# Mutating a nanobody against an archaeal SUI1 homolog

The target was the protein translation factor SUI1 homolog from a Candidatus Bathyarchaeota archaeon.

Target sequence: MAGEEDLTFEDELRHLDRESSHVTVRLALRRFGRPMTLIEVHGVPKNDPSLDKMAHLMKQNLATGGTVKDGVIELQGDFRQRLKPLLVKLGFTDERIEILD

Starting nanobody, numbered sequentially along the chain: EVQLVESGGGLVQPGGSLRLSCAASGRIPNTLLMGWYRQAPGKGRELVAGIRVFLGRTGYADSVKGRFTISRDNAKNTLYLQMNSLRPEDTAVYYCAFPVLLVDPPGVGTRTYWGQGTLVTVSS

A model of the two together, with the target as the first chain:
Amino acid sequence: MAGEEDLTFEDELRHLDRESSHVTVRLALRRFGRPMTLIEVHGVPKNDPSLDKMAHLMKQNLATGGTVKDGVIELQGDFRQRLKPLLVKLGFTDERIEILD
Amino acid sequence: EVQLVESGGGLVQPGGSLRLSCAASGRIPNTLLMGWYRQAPGKGRELVAGIRVFLGRTGYADSVKGRFTISRDNAKNTLYLQMNSLRPEDTAVYYCAFPVLLVDPPGVGTRTYWGQGTLVTVSS
Repeated sequence: MAGEEDLTFEDELRHLDRESSHVTVRLALRRFGRPMTLIEVHGVPKNDPSLDKMAHLMKQNLATGGTVKDGVIELQGDFRQRLKPLLVKLGFTDERIEILD
Repeated sequence: EVQLVESGGGLVQPGGSLRLSCAASGRIPNTLLMGWYRQAPGKGRELVAGIRVFLGRTGYADSVKGRFTISRDNAKNTLYLQMNSLRPEDTAVYYCAFPVLLVDPPGVGTRTYWGQGTLVTVSS
């Protein structure tokens, strides 16, 4: 039986390899005032395959559409309030996640 | 359910080498980490080496740095642990484990898929 107690792997991951990448989350408004959330991971090439993998996981977890454009993950909707916990699970340090308002 | 199957354990003399393999029977979606854990008799399970799925970073426990190398073959859906310069204190059952992110609404965390384990004995 796998269980939720396995959250300790995130702590062990921090001990093994500290995530140092800075990530910025901001809102953009598109046609007809529709909100989009833009996620930029600093210090990675804009064509890094991990960006596509992260976008895929975010779209599934948040039940939304989106794409990666010029190294920026774009999600349909405003997910600024929901993304920090998800980014922490992806391995980013809370102190390096900047949600712009 | 996808199954994880470890192989490559056995009896080896100190200073020897072994290569562990972990084969997944299918794709595991939303994997966050691919890791090797070990549990010596009477002790807790500890993370030995891991690959973060995102950004490709690897990490090792201090006790194995420089001696163990984790790697993967995405085409074969297989995770490896190359163990060199083995010591008696490396004796343990080794498990591969893949924590995944659950897709459900807020309040749902992670789930970890575990293999059955493979025994490594390092003895004179």

All complexes described here were computer models, and the binding outcomes were predicted from them rather than measured.

## Round 1: p.Arg111Asp

The first mutation reversed the charge of Arg111, a CDR3 residue with no consistent target contact. The result was a large predicted loss, and the starting design remained the parent sequence. The variant could not be placed reliably on the target, which direct contacts did not explain.

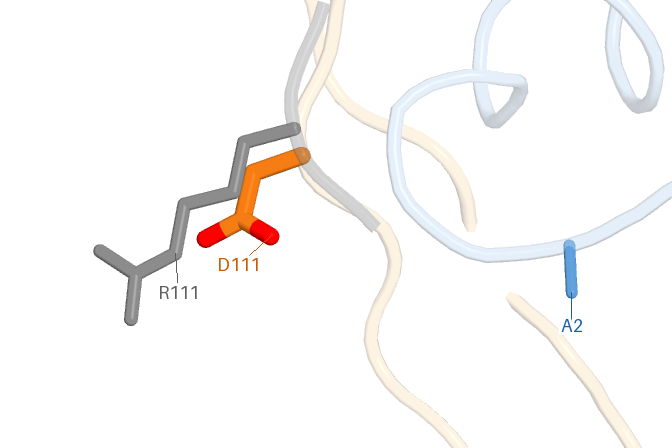
The p.Arg111Asp site with target Ala2, showing the old side chain in gray, the new in orange and the target in blue. Throughout, dashed lines are the polar contacts of just the one model drawn; the text goes by what most predictions agree on, which may be fewer bonds.

## Round 2: p.Arg52His

Histidine replaced Arg52 in CDR2, which had hydrogen-bonded to the backbone of target Gly91. This brought a large predicted loss and was dropped. No convincing binding orientation emerged, perhaps because the shorter histidine could not match arginine's reach.

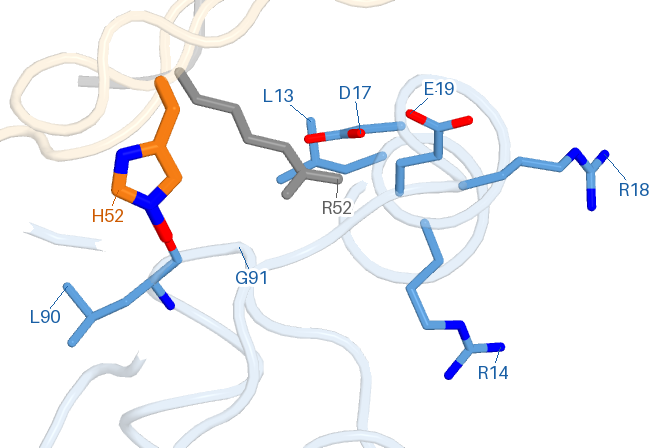
The p.Arg52His site with target Leu13, Arg14, Asp17 and Gly91.

## Round 3: p.Leu55Phe

Leu55 in CDR2, which lay against target Phe92 and made a backbone hydrogen bond to target Ser50, became phenylalanine. A predicted gain made this variant the parent sequence.

The nanobody shifted on the target. Phe55 kept the hydrogen bond and nestled among target Val41, Val44, Asp48, Ser50, Leu51 and Met54, while binder Phe54 picked up target Ser50. The larger ring probably filled this mostly hydrophobic pocket more completely.

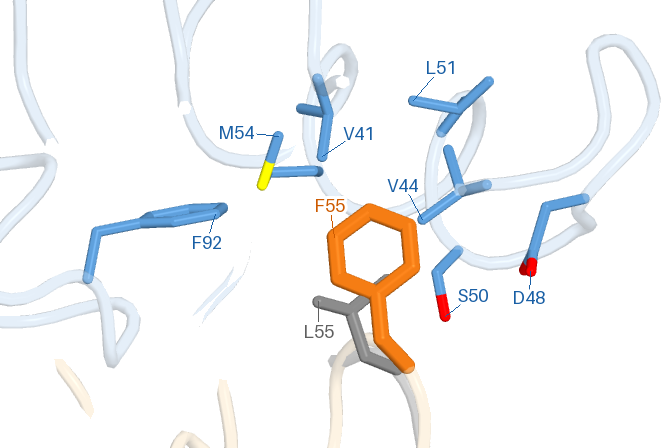
The p.Leu55Phe site with target Val41, Val44, Ser50, Leu51 and Met54.

## Round 4: p.Phe54Leu and p.Val108Leu

Two binder residues became leucine. Phe54 in CDR2 had touched target Ser50, Lys53, Met54, Leu57 and Leu90, and Val108 in CDR3 had touched target Pro85, Leu86 and Lys89. Together the mutations gave a predicted gain, and both were carried forward.

Leu54 retained all those partners except Ser50. Leu108 retained its own and added a backbone hydrogen bond to Lys89, although binder Leu101 lost target Leu57. Either leucine might have improved the fit, since neither mutation was tested alone.

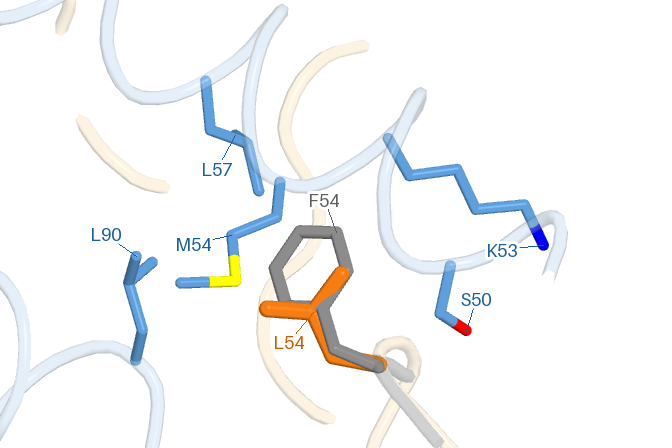
The p.Phe54Leu site with target Ser50, Lys53, Met54, Leu57 and Leu90.

## Round 5: p.Leu54Met

Binder Leu54, seated against target Lys53, Met54, Leu57 and Leu90, was next changed to methionine. The outcome was a predicted loss, so leucine stayed. Methionine reached the same residues, and the contacts therefore offered no explanation; its more flexible chain may have been costlier to hold still.

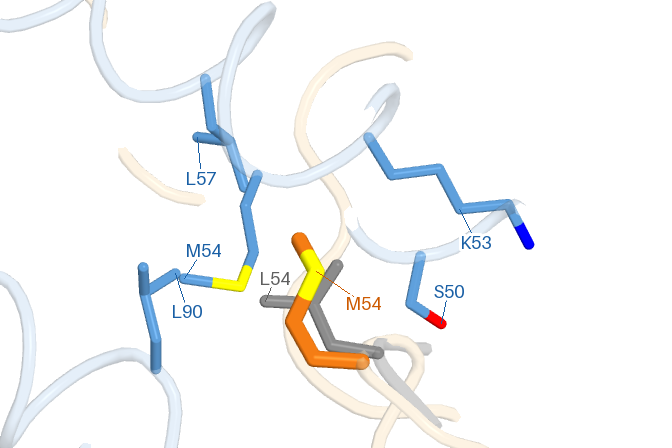
The p.Leu54Met site with target Lys53, Met54, Leu57 and Leu90.

## Round 6: p.Gly35Pro and p.Leu54Pro

Proline replaced both Gly35 in CDR1, which grazed target Phe9, and binder Leu54, on the patch around target Met54 and Leu57. A large predicted loss ruled out the pair. The modeled complex became uncertain. Proline restricts the backbone and removes its amide hydrogen, so either mutation could have distorted the binding surface.

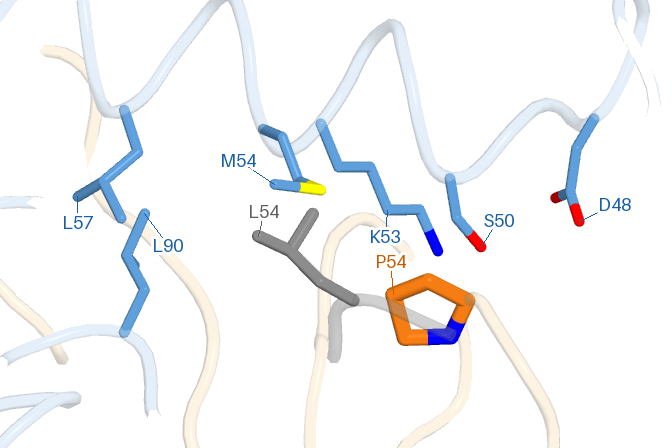
The p.Leu54Pro site with target Lys53, Met54, Leu57 and Leu90.

## Round 7: p.Phe55Leu

Binder Phe55, in the pocket lined by target Val41, Val44, Leu51, Met54 and Phe92, was returned to leucine. The predicted loss was large, and phenylalanine was retained.

Leu55 touched target Glu19, Val44, Ser50 and Phe92, but gave up Val41, Asp48, Leu51, Met54 and the hydrogen bond to Ser50. Binder Leu54 also lost target Leu57. This supported the idea that the ring anchored CDR2.

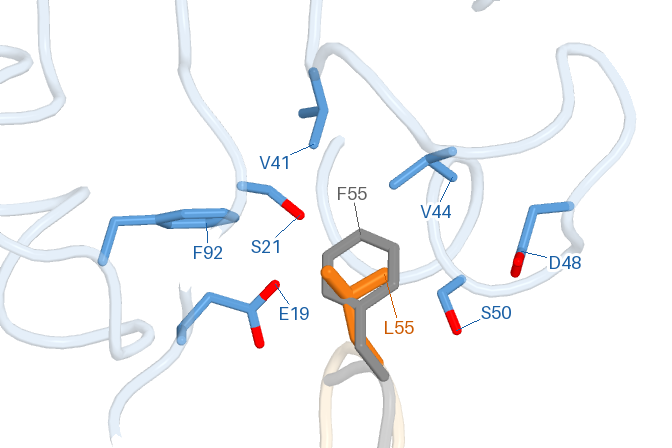
The p.Phe55Leu site with target Glu19, Val41, Val44, Ser50 and Phe92.

## Round 8: p.Gly59Asp and p.Gly107Asp

Aspartate replaced Gly59 in CDR2 and Gly107 in CDR3, which brushed target Leu16 and Asn61, respectively. The pair produced a large predicted loss and was discarded.

Asp59 pressed against Leu16, Asp107 found no lasting partner, and binder Leu54 lost target Leu57. A charge beside a hydrophobic side chain may have been costly, as might losing either glycine's backbone freedom.

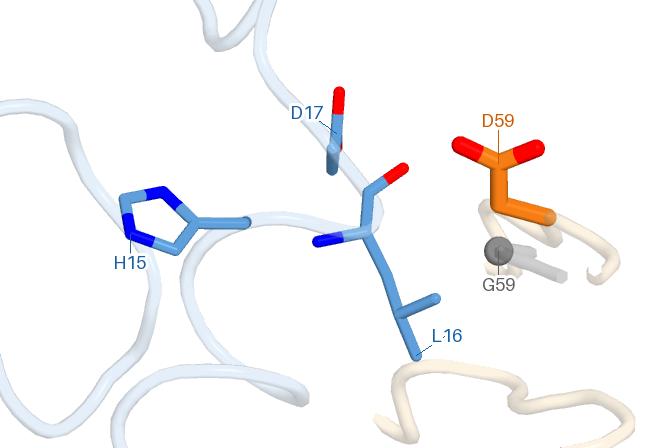
The p.Gly59Asp site with target His15, Leu16 and Asp17.

## Round 9: p.Leu33Ile

Leu33 in CDR1, resting on Phe9 and Leu13 of a target helix, was exchanged for its isomer. This caused a large predicted loss, leaving the parent sequence unchanged. No dependable binding mode was found. With hydrophobicity nearly the same, the likely issue was shape, because isoleucine branches closer to the backbone.

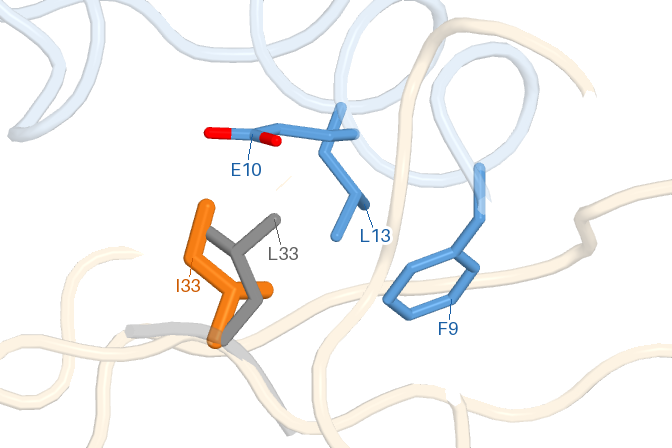
The p.Leu33Ile variant laid onto the parent's pose, with target Phe9, Glu10 and Leu13.

## Round 10: p.Arg52Thr

Binder Arg52, by now hydrogen-bonded to the backbone of target Leu13 and lying against target Gly91, became threonine. A predicted loss followed, and arginine stayed.

Thr52 made no persistent contact, probably because it was too short. The nanobody shifted and its Leu54 lost target Leu57. A hydrogen bond from binder Arg57 to target Ser21 and a salt bridge from binder Lys65 to target Asp17 formed, but apparently did not compensate.

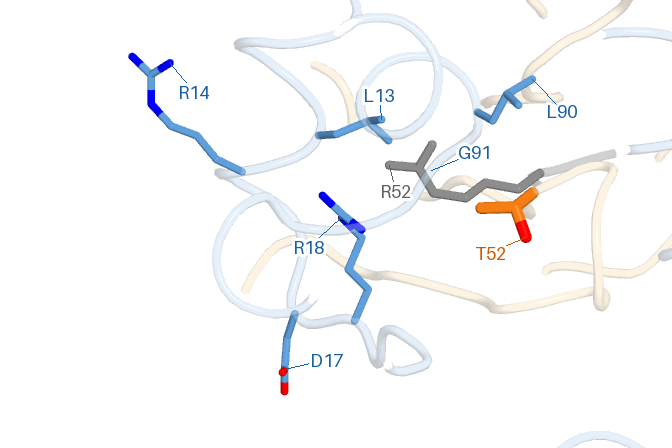
The p.Arg52Thr site with target Leu13, Asp17 and Gly91.

## Round 11: p.Phe55Asn

Asparagine took the place of binder Phe55 in the pocket around target Val41, Val44 and Leu51. The variant was set aside after a large predicted loss. Its position on the target was poorly defined, consistent with a small polar amide being unable to fill a hydrophobic cavity.

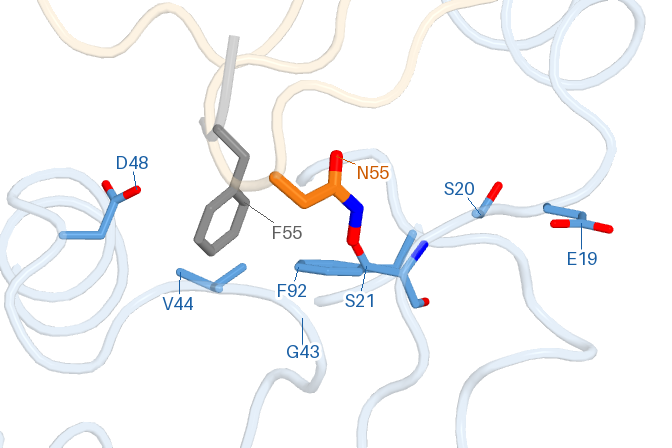
The p.Phe55Asn site with target Glu19, Val44, Asp48 and Phe92.

## Round 12: p.Arg52Glu and p.Gly59Val

Binder Arg52, which contacted target Leu13 and Gly91, became glutamate, while binder Gly59, just within reach of target Leu16, became valine. The combination showed a large predicted loss and was not kept. It yielded no trustworthy arrangement. A shorter, oppositely charged residue at 52, crowding at 59, or both could have been responsible.

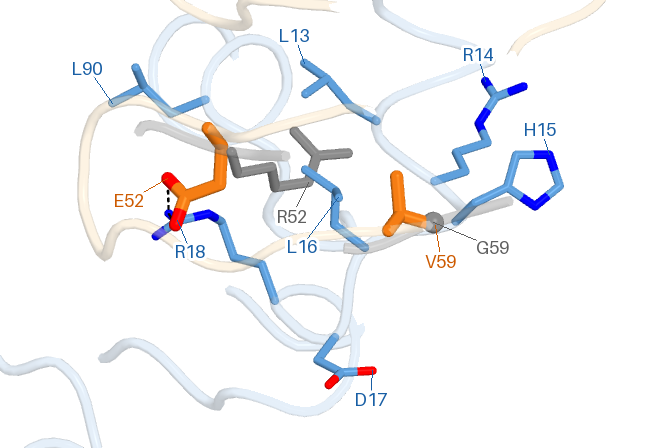
The p.Arg52Glu and p.Gly59Val sites with target Leu13, Arg14, Leu16 and Asp17.

## Round 13: p.Arg52Tyr

Tyrosine was tried in place of binder Arg52, between target Leu13 and Gly91. The parent sequence stood, as this was a predicted loss.

Tyr52 touched both residues but lacked the hydrogen bond to the Leu13 backbone, while binder Tyr37 gained contact with target Glu12. A rigid ring seemed an imperfect substitute for arginine's long, flexible, positively charged side chain.

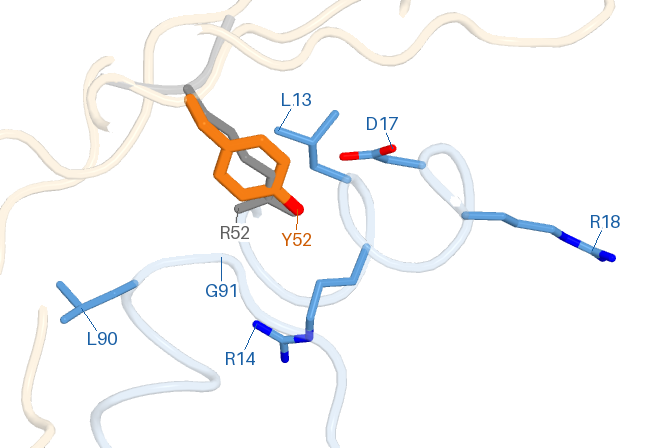
The p.Arg52Tyr site with target Leu13, Arg14 and Gly91.

## Round 14: p.Leu33Trp

Binder Leu33, against target Phe9 and Leu13, was enlarged to tryptophan. The mutation led to a predicted loss and was dropped. Trp33 kept both partners and added target Glu10, so contacts alone did not account for the result; the bulky indole may have fitted the helix less comfortably.

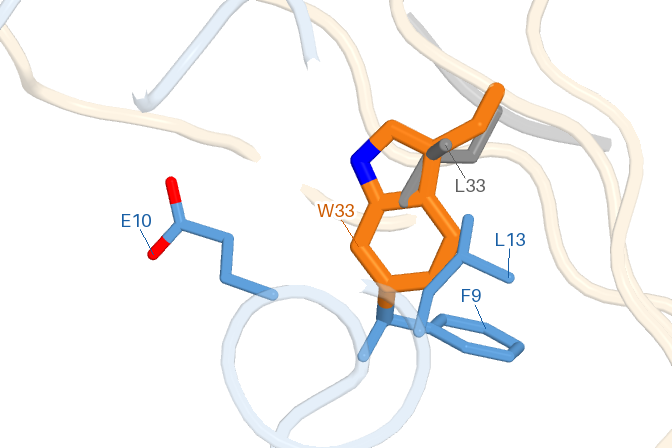
The p.Leu33Trp site with target Phe9, Glu10 and Leu13.

## Round 15: p.Asn30Ser

Asn30 in CDR1, which leaned on target Leu57 and hydrogen-bonded to target Gln60, was shortened to serine. The result was a predicted loss, and asparagine remained. Ser30 preserved the hydrogen bond but no longer reached Leu57, suggesting that this polar residue also mattered for its packing.

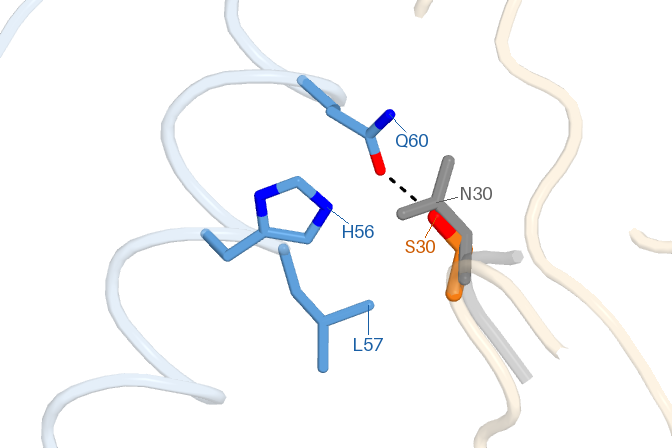
The p.Asn30Ser site with target His56, Leu57 and Gln60.

## Round 16: p.Leu108Ala

Binder Leu108 covered target Pro85, Leu86 and Lys89 and made a backbone hydrogen bond to that lysine. Trimming it to alanine gave a predicted loss, so leucine was kept.

Ala108 only skimmed target Asn61 and Lys89. Elsewhere in CDR3, Leu101 met target Leu86, Pro106 met target Ala63, and Gly107 formed a main-chain hydrogen bond with target Asn61. These apparently could not replace the leucine's hydrophobic coverage.

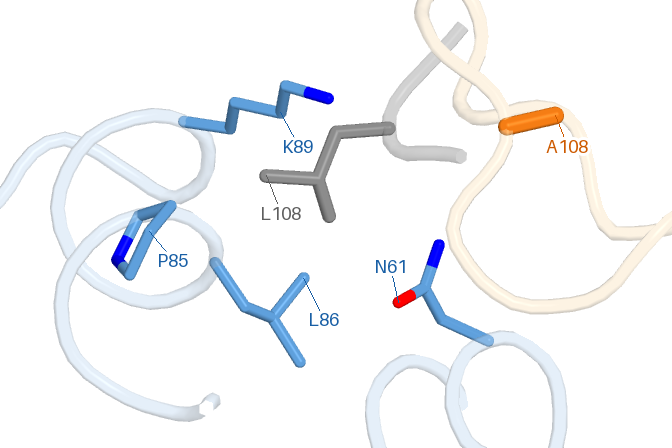
The p.Leu108Ala site with target Asn61, Pro85, Leu86 and Lys89.

## Round 17: p.Leu33Phe

Phenylalanine replaced binder Leu33 on target Phe9 and Leu13. This was a predicted loss and went no further. Phe33 held Leu13 but lost Phe9. Taken with isoleucine and tryptophan, it suggested that the site favored leucine's particular shape over hydrophobic bulk in general.

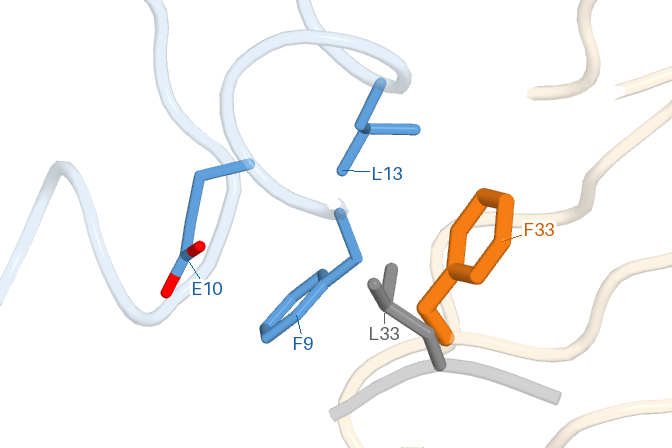
The p.Leu33Phe site with target Phe9, Glu10 and Leu13.

## Round 18: p.Pro99Glu

Pro99 in CDR3, which sat against target Phe9, became glutamate. The mutation delivered a predicted gain and entered the parent sequence.

Glu99 still touched Phe9. Binder Tyr37 gained packing against target Glu12, as did binder Arg52 against target Leu13, while binder Leu101 lost target Asn61. Like charges also drew close, Glu99 to target Glu10 and Arg52 to target Arg14, so charge pairing did not explain the outcome. Removing proline may have let the nanobody settle better against the helix.

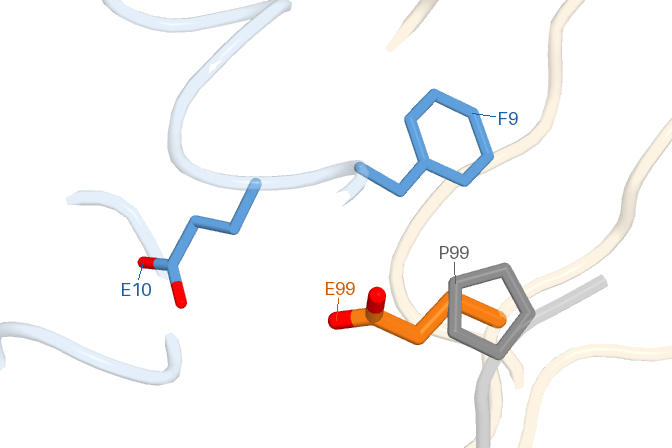
The p.Pro99Glu site with target Phe9 and Glu10.

## Round 19: p.Thr110Asp

Thr110 in CDR3, lying alongside target Lys89, was changed to aspartate. A predicted loss left threonine in place. Asp110 formed a salt bridge with Lys89, and binder Leu101 also reached that lysine. The new ion pair may not have repaid the cost of stripping water from its charges.

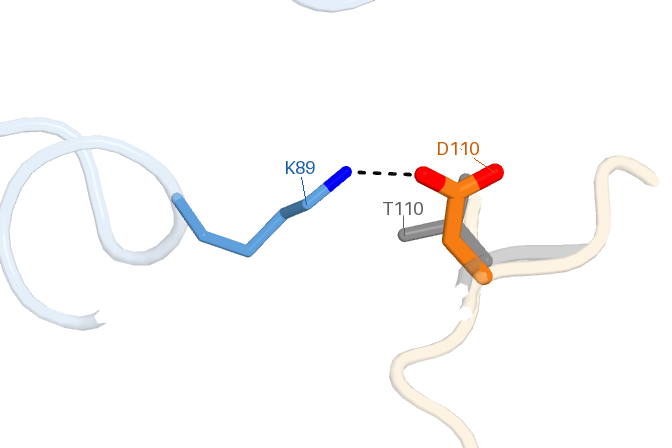
The p.Thr110Asp site with target Lys89.

## The resulting design

The best design came from round 18 and carried p.Phe54Leu, p.Leu55Phe, p.Pro99Glu and p.Val108Leu. It showed a large predicted gain over the start, with a confidently modeled interface.

Final sequence: EVQLVESGGGLVQPGGSLRLSCAASGRIPNTLLMGWYRQAPGKGRELVAGIRVLFGRTGYADSVKGRFTISRDNAKNTLYLQMNSLRPEDTAVYYCAFEVLLVDPPGLGTRTYWGQGTLVTVSS

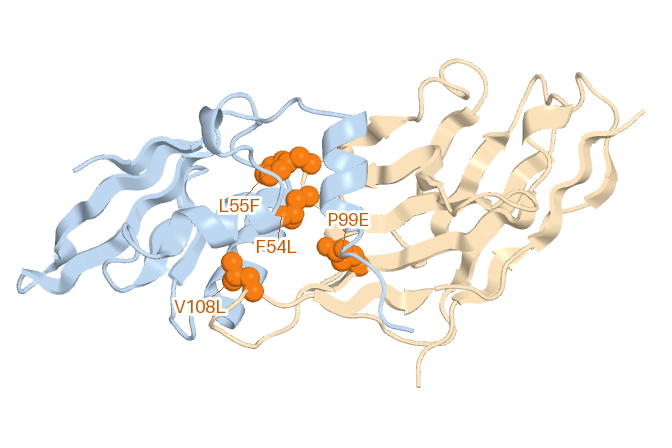
The whole final complex, with the target pale blue, the binder pale orange and side chains that differ from the start as orange spheres.

## What the predictions favored

In CDR2, the predictions favored an aromatic anchor, Phe55, in the pocket formed by target Val41, Val44, Leu51 and Met54. Beside it, binder Leu54 covered target Leu57 and Leu90, and the long Arg52 outperformed every replacement tried.

Along the target helix bearing Phe9 and Leu13, they favored leucine at binder position 33 and glutamate over proline at 99, with framework Tyr37 and Leu47 adding packing. Binder Asn30 combined packing and hydrogen bonding at target Leu57 and Gln60. Around target Pro85, Leu86 and Lys89, the preferred binder residues were a sizable aliphatic Leu108 and a neutral Thr110.

The predictions disfavored shrinking binder positions 30, 55 or 108, putting isoleucine or an aromatic ring at 33, and placing methionine at 54 or aspartate at 110 or 111. Prolines at 35 and 54 and aspartates at 59 and 107 were also disfavored, though tested only as pairs. Overall, predicted binding appeared to depend more on side chains shaped to the target's hydrophobic patches than on extra contacts or salt bridges.